Researcher: The target is a bacterial HD domain-containing protein.

Target sequence: MNEKHAKLIAAMVRYDKGDAKRIQHFLKVHDLAATIGKLEKLNKDTQFILETAAIVHDIGIHVSEQKYGSSSGKYQEIEGPTEAQKLMEELGGYTEEQIGRVKYLIGHHHTYKNIEGMDYQILVEADFLVNIYEDEIKKDAVEHVKSNIFKTESGKQLLTDMYIEELF

Starting minibinder sequence: NDPDDAGLSPEEKKQKKREFDHFILFFRAAHDKRLKGRVQEELKILKPGSKEYKRYMRMLKNALAAEARHKARFAALAQ

Computed backbone of the complex, before any changes:
Amino acid sequence: MNEKHAKLIAAMVRYDKGDAKRIQHFLKVHDLAATIGKLEKLNKDTQFILETAAIVHDIGIHVSEQKYGSSSGKYQEIEGPTEAQKLMEELGGYTEEQIGRVKYLIGHHHTYKNIEGMDYQILVEADFLVNIYEDEIKKDAVEHVKSNIFKTESGKQLLTDMYIEELF
Amino acid sequence: NDPDDAGLSPEEKKQKKREFDHFILFFRAAHDKRLKGRVQEELKILKPGSKEYKRYMRMLKNALAAEARHKARFAALAQ
């Protein structure tokens, strides 16, 4: 694991202190996003941005619940980018380009049309892989996720093995 | 424009979009149902009148409103 990502994870655990469900969620999304990114052979810079965005992608949930009583995607897309920038600047060691791309990904991660860039695509896939389990999505609906959302071969294989195929 | 739409007629694109919208609505409704359930369980153990209880009551109100919106949108898609 990259040292900056270890520090970012520790900071996000503190940011979400007391919300173990949220903490477990972003740890799983990060692990799956990192896995798909490596299997898809992303270059180092794209892989770094993907993993950074995955760790912080839900940072807007807490502030949205406090401000609006709701964590709907539109509120997260408003609040998340600002919160992510603050945290990354506080920790230091991120370039303006890295912060800018992470903000973009967070501000659009509930938008499933016109996905541009493998970092954005893989973040969406990883988030779905976790949410399918946490929201108890049935196999029939998982087939629709595969055909409508997933584009990477690695993500499709993980989805199939996790939710579609059965043991003997 | 989605590359997977290449070669589709206007009617096929419209049907694909309708199916996608229905899928997204289903996924979001399932998520909000889980959130509502979690909020309801927390309210069982929180002290009535506390700041946390009032916050969770507001979250429940918003979750019920979201559920009603999902039901109306599902009905609209069925037409």

Modeller: All the structures and binding effects discussed here are computed predictions, not measurements.

Researcher: What happens with asparagine in place of the binder's Met59?

Modeller: Met59, on helix 2, only grazes the target's Glu65 and Gly69. The substitution is a predicted loss against the starting design, with no reliable bound arrangement. A long side chain may matter here, though such faint contacts explain little.

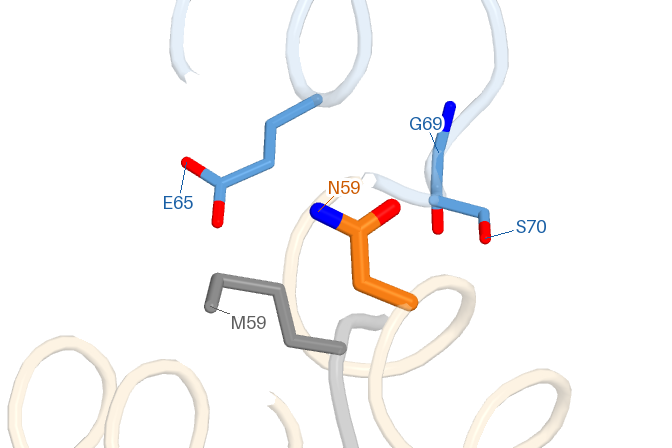
Asparagine (orange) in place of the binder's Met59 (gray), with target residues Glu65, Gly69 and Ser70 in blue. In every panel, a dashed line is a polar contact in that particular model; the text counts only contacts that most of the models share.

Researcher: What about glutamine in place of Phe20, together with threonine in place of Ala30?

Modeller: Both sit on the binder's helix 1. Phe20 rests against the target's Lys113, Asn148 and Ile149, while Ala30 brushes its Asp135 and Ile137. The pair brings a predicted loss, and the binder's placement becomes uncertain. Giving up a hydrophobic ring could be responsible, but so could the branched threonine.

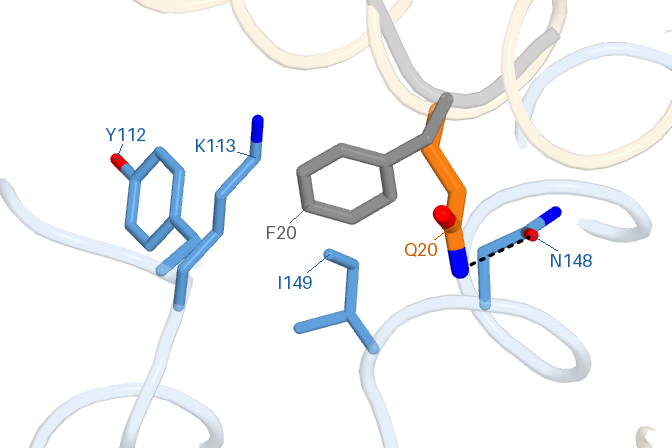
Glutamine in place of Phe20, with the target's Tyr112, Lys113, Asn148 and Ile149.

Researcher: And tyrosine in place of the binder's Phe23?

Modeller: This helix 1 ring lies against the target's Phe128, His144, Val145 and Ile149. Predicted binding is about unchanged, so the starting design stays. Tyrosine meets the target's Ala141 and His144, and binder Arg58 picks up target Tyr68. The hydroxyl may steer the ring away from the most hydrophobic residues, with the new contacts compensating.

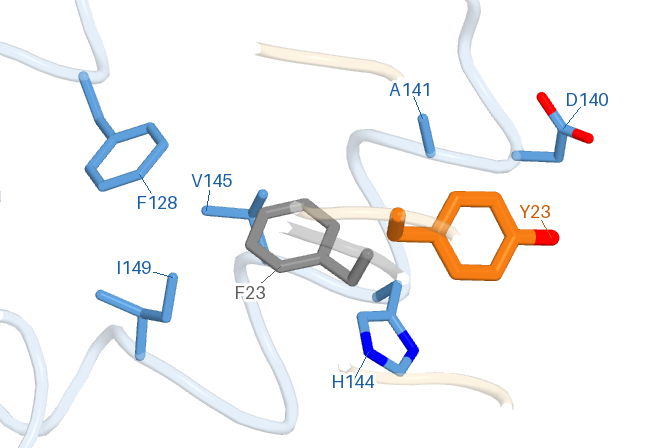
Tyrosine in place of Phe23, with the target's Phe128, Ala141, His144, Val145 and Ile149.

Researcher: How does arginine in place of the binder's His31 fare?

Modeller: His31, on helix 1, sits against the target's Asp135 and hydrogen-bonds to it. Arginine gives a predicted loss and no dependable model of the complex. Its charge should suit aspartate, so its length or shape is the likelier problem.

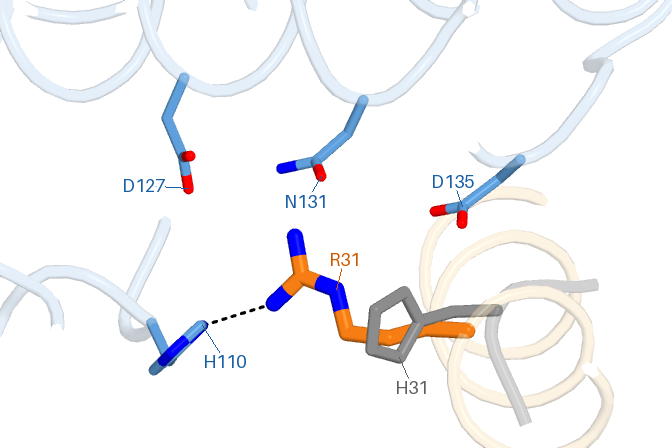
Arginine in place of His31, with the target's His110, Asp127, Asn131 and Asp135.

Researcher: What does leucine in place of the binder's Ala30 do?

Modeller: Alanine makes only glancing contact with the target's Asp135 and Ile137. The result is a predicted loss, with a pose too uncertain to read contacts from. There may be little room for a larger side chain, which would also fit the earlier threonine variant.

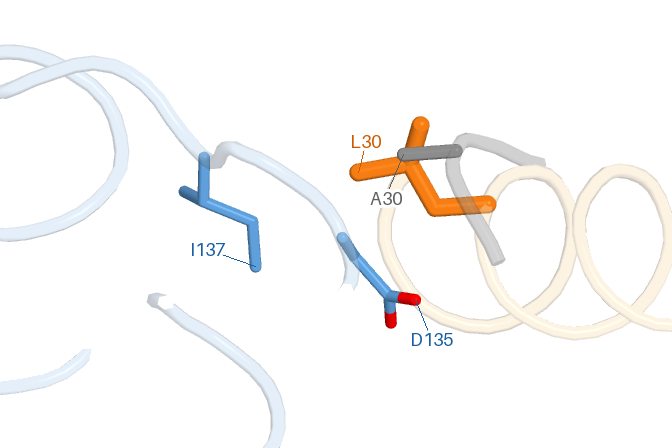
Leucine in place of Ala30, with the target's Asp135 and Ile137.

Researcher: And histidine in place of the binder's Arg34?

Modeller: From helix 1, Arg34 leans on the target's Asp135 and forms a salt bridge with its Glu136. The prediction hardly moves, and arginine stays. Histidine contacts both acidic residues and hydrogen-bonds to the Asp135 backbone, perhaps making up for the salt bridge. Binder Phe27 also shifts from the target's Asn131 to its Ala141.

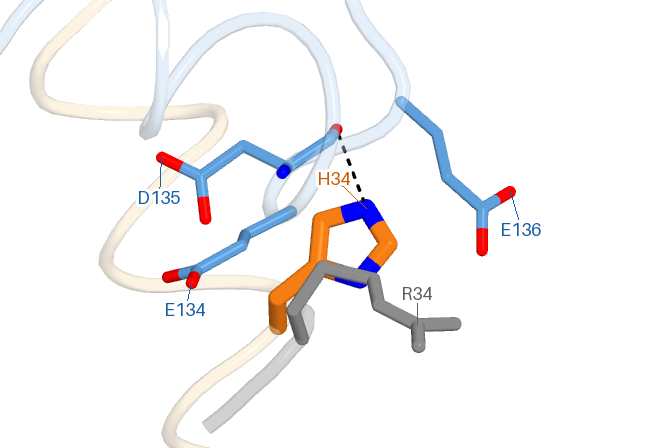
Histidine in place of Arg34, with the target's Glu134, Asp135 and Glu136.

Researcher: What about serine in place of the binder's His31?

Modeller: That removes the ring hydrogen-bonded to the target's Asp135. A predicted loss follows, without a clear bound pose. Serine is probably too short to do the same job. Taken with the arginine variant, this suggests the site depends on histidine's particular reach and shape.

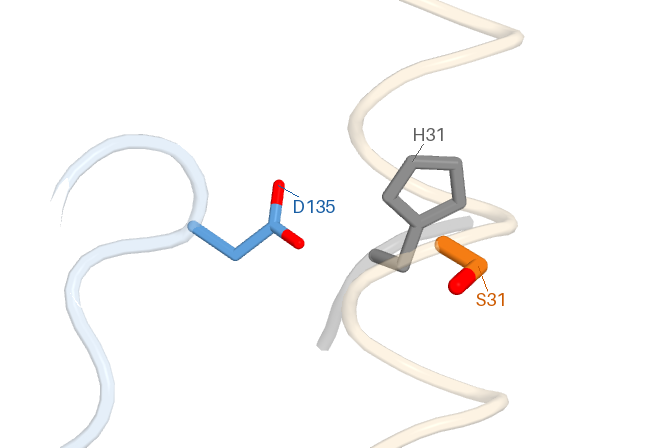
Serine in place of His31, with the target's Asp135.

Researcher: How about arginine in place of the binder's Met59?

Modeller: Methionine lies just within reach of the target's Glu65 and Gly69. This variant is predicted to be level with the starting design, which remains the best design so far. Arginine forms a salt bridge with Glu65, while binder Lys17 comes near the like-charged target Lys113. Arginine's length may preserve something asparagine cannot, but a new salt bridge need not improve a design.

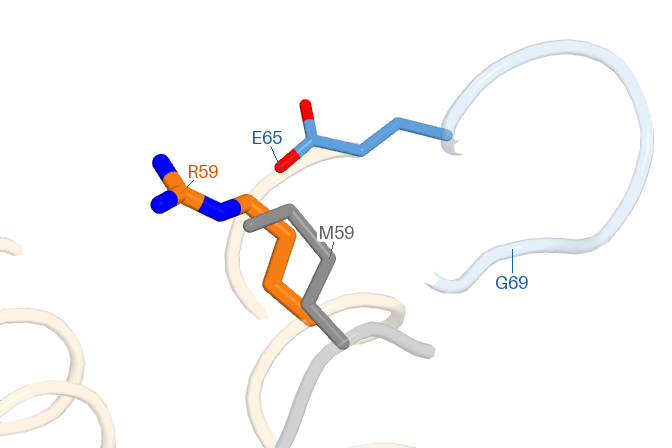
Arginine in place of Met59, with the target's Glu65 and Gly69.

Researcher: What if the binder has tryptophan in place of Phe20 and glutamate in place of Arg38?

Modeller: Phe20 covers the target's Lys113, Asn148 and Ile149. Arg38, further along helix 1, presses against target Lys21, close to the positive charges of both that lysine and target Arg22. Together the substitutions give a large predicted gain, making this the best design so far.

Tryptophan keeps the old ring's partners and adds the target's Tyr112, while glutamate forms a salt bridge with Lys21. Broader packing and turning repulsion into attraction are both plausible reasons, and this variant cannot separate them.

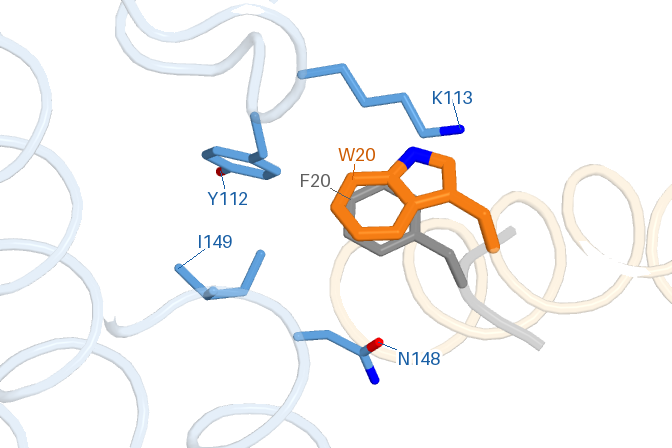
Tryptophan in place of Phe20, with the target's Tyr112, Lys113, Asn148 and Ile149.

Researcher: With those carried forward, what does methionine in place of the binder's Phe23 do?

Modeller: In this design, Phe23 contacts the target's His144, Val145, Asn148 and Ile149. Methionine yields a predicted gain and is kept. It touches the same residues, so its flexible, nonpolar chain may simply fit them more comfortably. Binder Asn62 also gains a hydrogen bond to the backbone of target Tyr68.

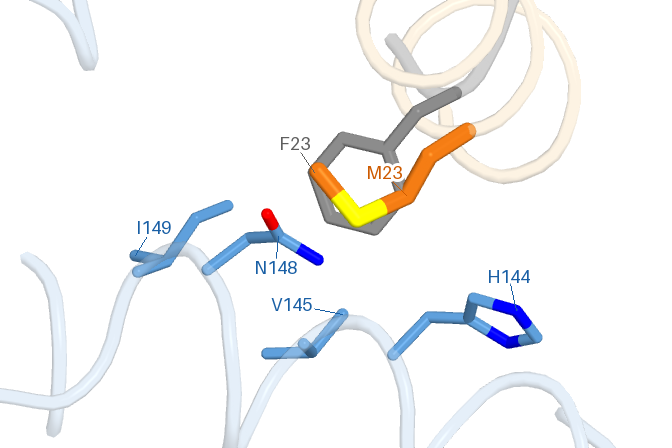
Methionine in place of Phe23, with the target's His144, Val145, Asn148 and Ile149.

Researcher: And threonine in place of the binder's Arg28, with arginine in place of its Ala30?

Modeller: Arg28 skims the target's His110, and Ala30 its Asp135 and Ile137. Against the best design so far, this is a large predicted loss. Threonine has no lasting target contact, and binder Asp2 loses a salt bridge with target Lys113. Yet Arg30 lies against the target's Asp135 and Ile137 and hydrogen-bonds to the backbones of its Asp135 and Glu136. Accommodating arginine may cost more than those bonds return, though either substitution could be at fault.

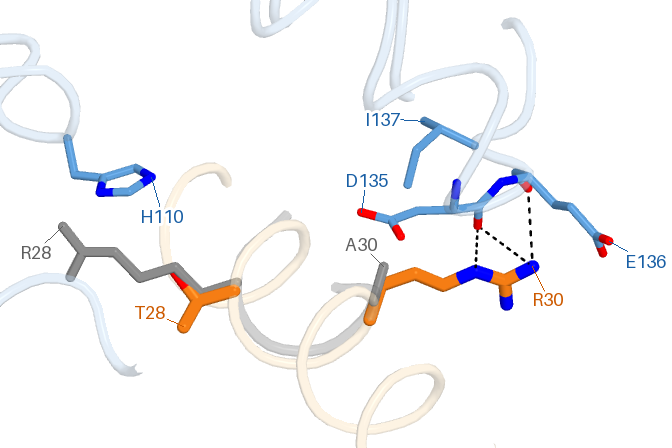
Arginine in place of Ala30 and threonine in place of Arg28, with the target's His110, Asp135, Glu136 and Ile137.

Researcher: What comes of leucine in place of the binder's Arg55?

Modeller: Arg55, on helix 2, has only marginal contact with the target's Glu65 and Gln66. There is a predicted gain, so leucine joins the best design so far. It touches the same residues just as lightly, leaving the result unexplained by contacts. The effect might lie within the binder's own fold.

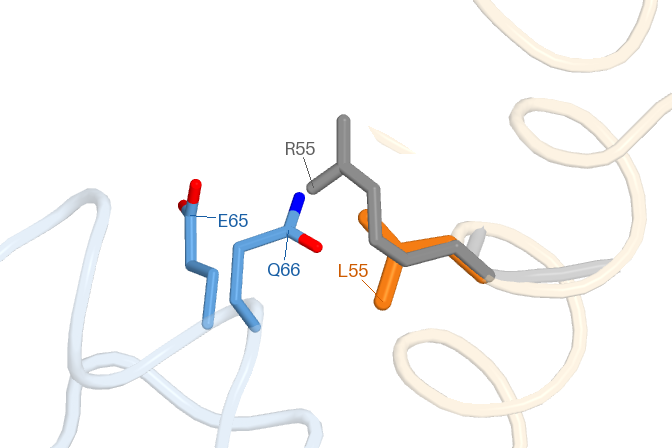
Leucine in place of Arg55, with the target's Glu65 and Gln66.

Researcher: And histidine in place of the binder's Leu35?

Modeller: Leu35, on helix 1, brushes the target's Ser71. The prediction is essentially the same, and leucine stays. Histidine grazes the target's Glu65 and Ser71, while binder Arg58 gains a hydrogen bond to the backbone of target Tyr68. The position seems peripheral enough to accept either side chain.

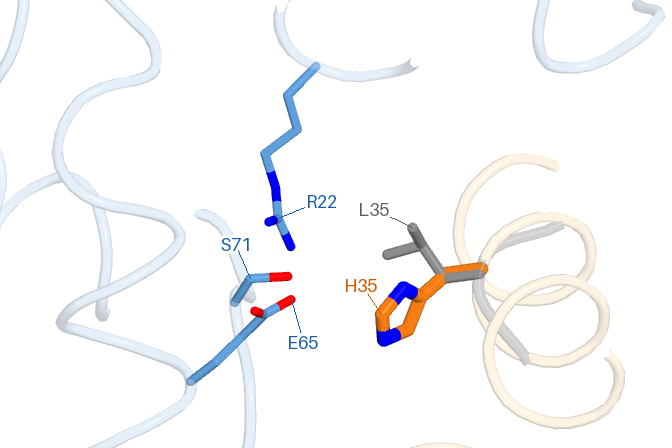
Histidine in place of Leu35, with the target's Arg22, Glu65 and Ser71.

Researcher: How does serine in place of the binder's Met23 fare?

Modeller: Methionine nestles among the target's His144, Val145, Asn148 and Ile149. Replacing it causes a large predicted loss. Serine hydrogen-bonds to Asn148 but gives up that packing, and binder Arg34 loses a salt bridge with target Glu134. Since phenylalanine, tyrosine and methionine are all tolerated, the site probably needs bulk and nonpolar surface.

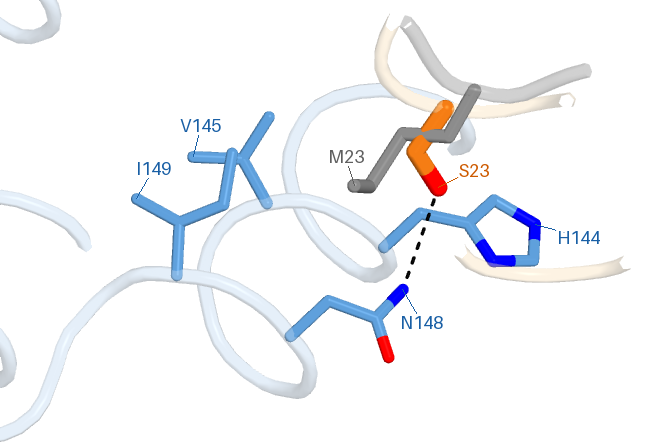
Serine in place of Met23, with the target's His144, Val145, Asn148 and Ile149.

Researcher: What about arginine in place of the binder's Ala30, plus serine in place of its Leu55?

Modeller: Ala30 lightly touches the target's Asp135 and Ile137, and Leu55 its Glu65 and Gln66. The predicted loss is large. Arginine again rests on Asp135 and Ile137, hydrogen-bonding to the Asp135 backbone, while serine makes no consistent contact. Every variant that enlarges Ala30 fares worse, which casts suspicion on arginine, but serine could also weaken helix 2.

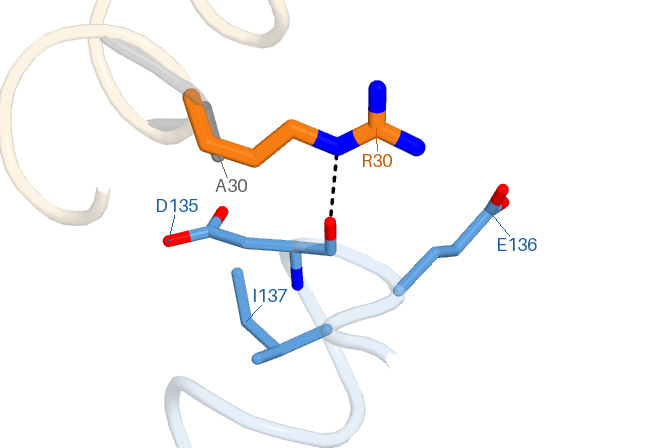
Arginine in place of Ala30, with the target's Asp135, Glu136 and Ile137.

Researcher: And phenylalanine in place of the binder's Trp20, with arginine in place of its Leu55?

Modeller: Trp20 spans the target's Tyr112, Lys113, Asn148 and Ile149, while Leu55 skims its Glu65 and Gln66. Restoring both starting residues gives a predicted loss. Phenylalanine keeps tryptophan's partners, and arginine grazes only Glu65. Target Lys113 gains a salt bridge with binder Asp21 but also sits near the positive binder Lys17. The earlier gain from leucine alone means its removal could explain the result, so tryptophan's own contribution remains unsettled.

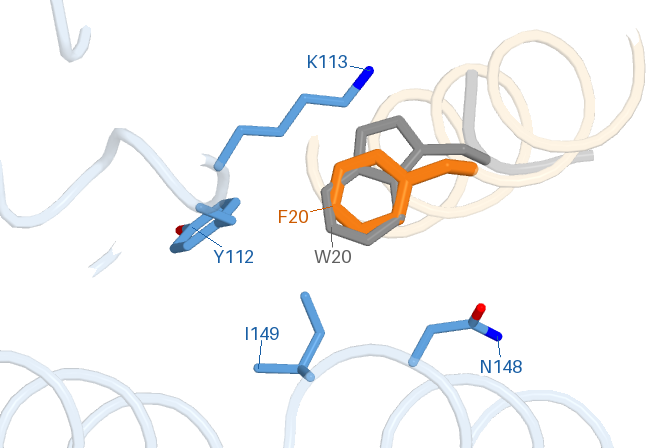
Phenylalanine in place of Trp20, with the target's Tyr112, Lys113, Asn148 and Ile149.

Researcher: Which design is best overall?

Modeller: The binder with tryptophan in place of Phe20, methionine in place of Phe23, glutamate in place of Arg38 and leucine in place of Arg55. It shows a large predicted gain over the start, and its interface is modelled with confidence.

Its sequence is: NDPDDAGLSPEEKKQKKREWDHMILFFRAAHDKRLKGEVQEELKILKPGSKEYKLYMRMLKNALAAEARHKARFAALAQ

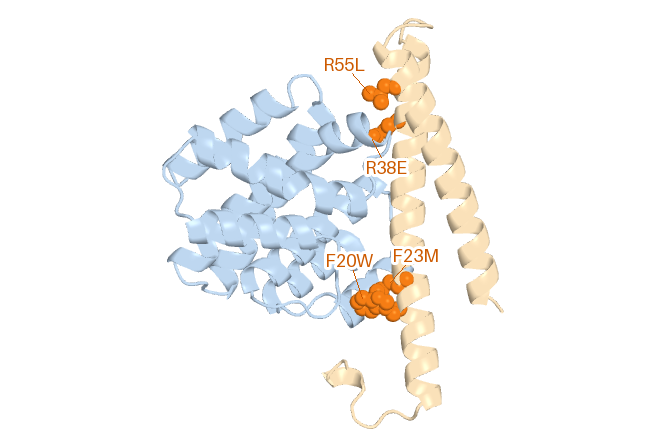
The whole final complex, with the target pale blue, the binder pale orange and side chains that differ from the start as orange spheres.

Researcher: So what does this target want from a binder?

Modeller: The predictions favor a broad nonpolar face on helix 1. That means an aromatic ring at binder position 20, against the target's Tyr112, Lys113, Asn148 and Ile149, and a sizeable hydrophobic side chain at 23, preferably methionine, along the target helix from His144 to Ile149. Binder Ile24, Phe26 and Phe27 extend this face, though no variant tests them.

Further along, they favor binder His31 for its hydrogen bond to target Asp135, and arginine or histidine at 34 beside the target's acidic Glu134 to Glu136 stretch. Glutamate at 38 complements target Lys21, although it is never introduced alone. On the binder's helix 2, Arg58, Met59 and Asn62 gather around target Gly69, with a long side chain preferred at 59 and leucine at 55.

The predictions argue against small polar residues at binder positions 23, 31 and 59, arginine at 31, enlarging Ala30, and probably a positive charge at 38. Across these variants, a side chain's fit appears to matter more than simply adding hydrogen bonds or salt bridges.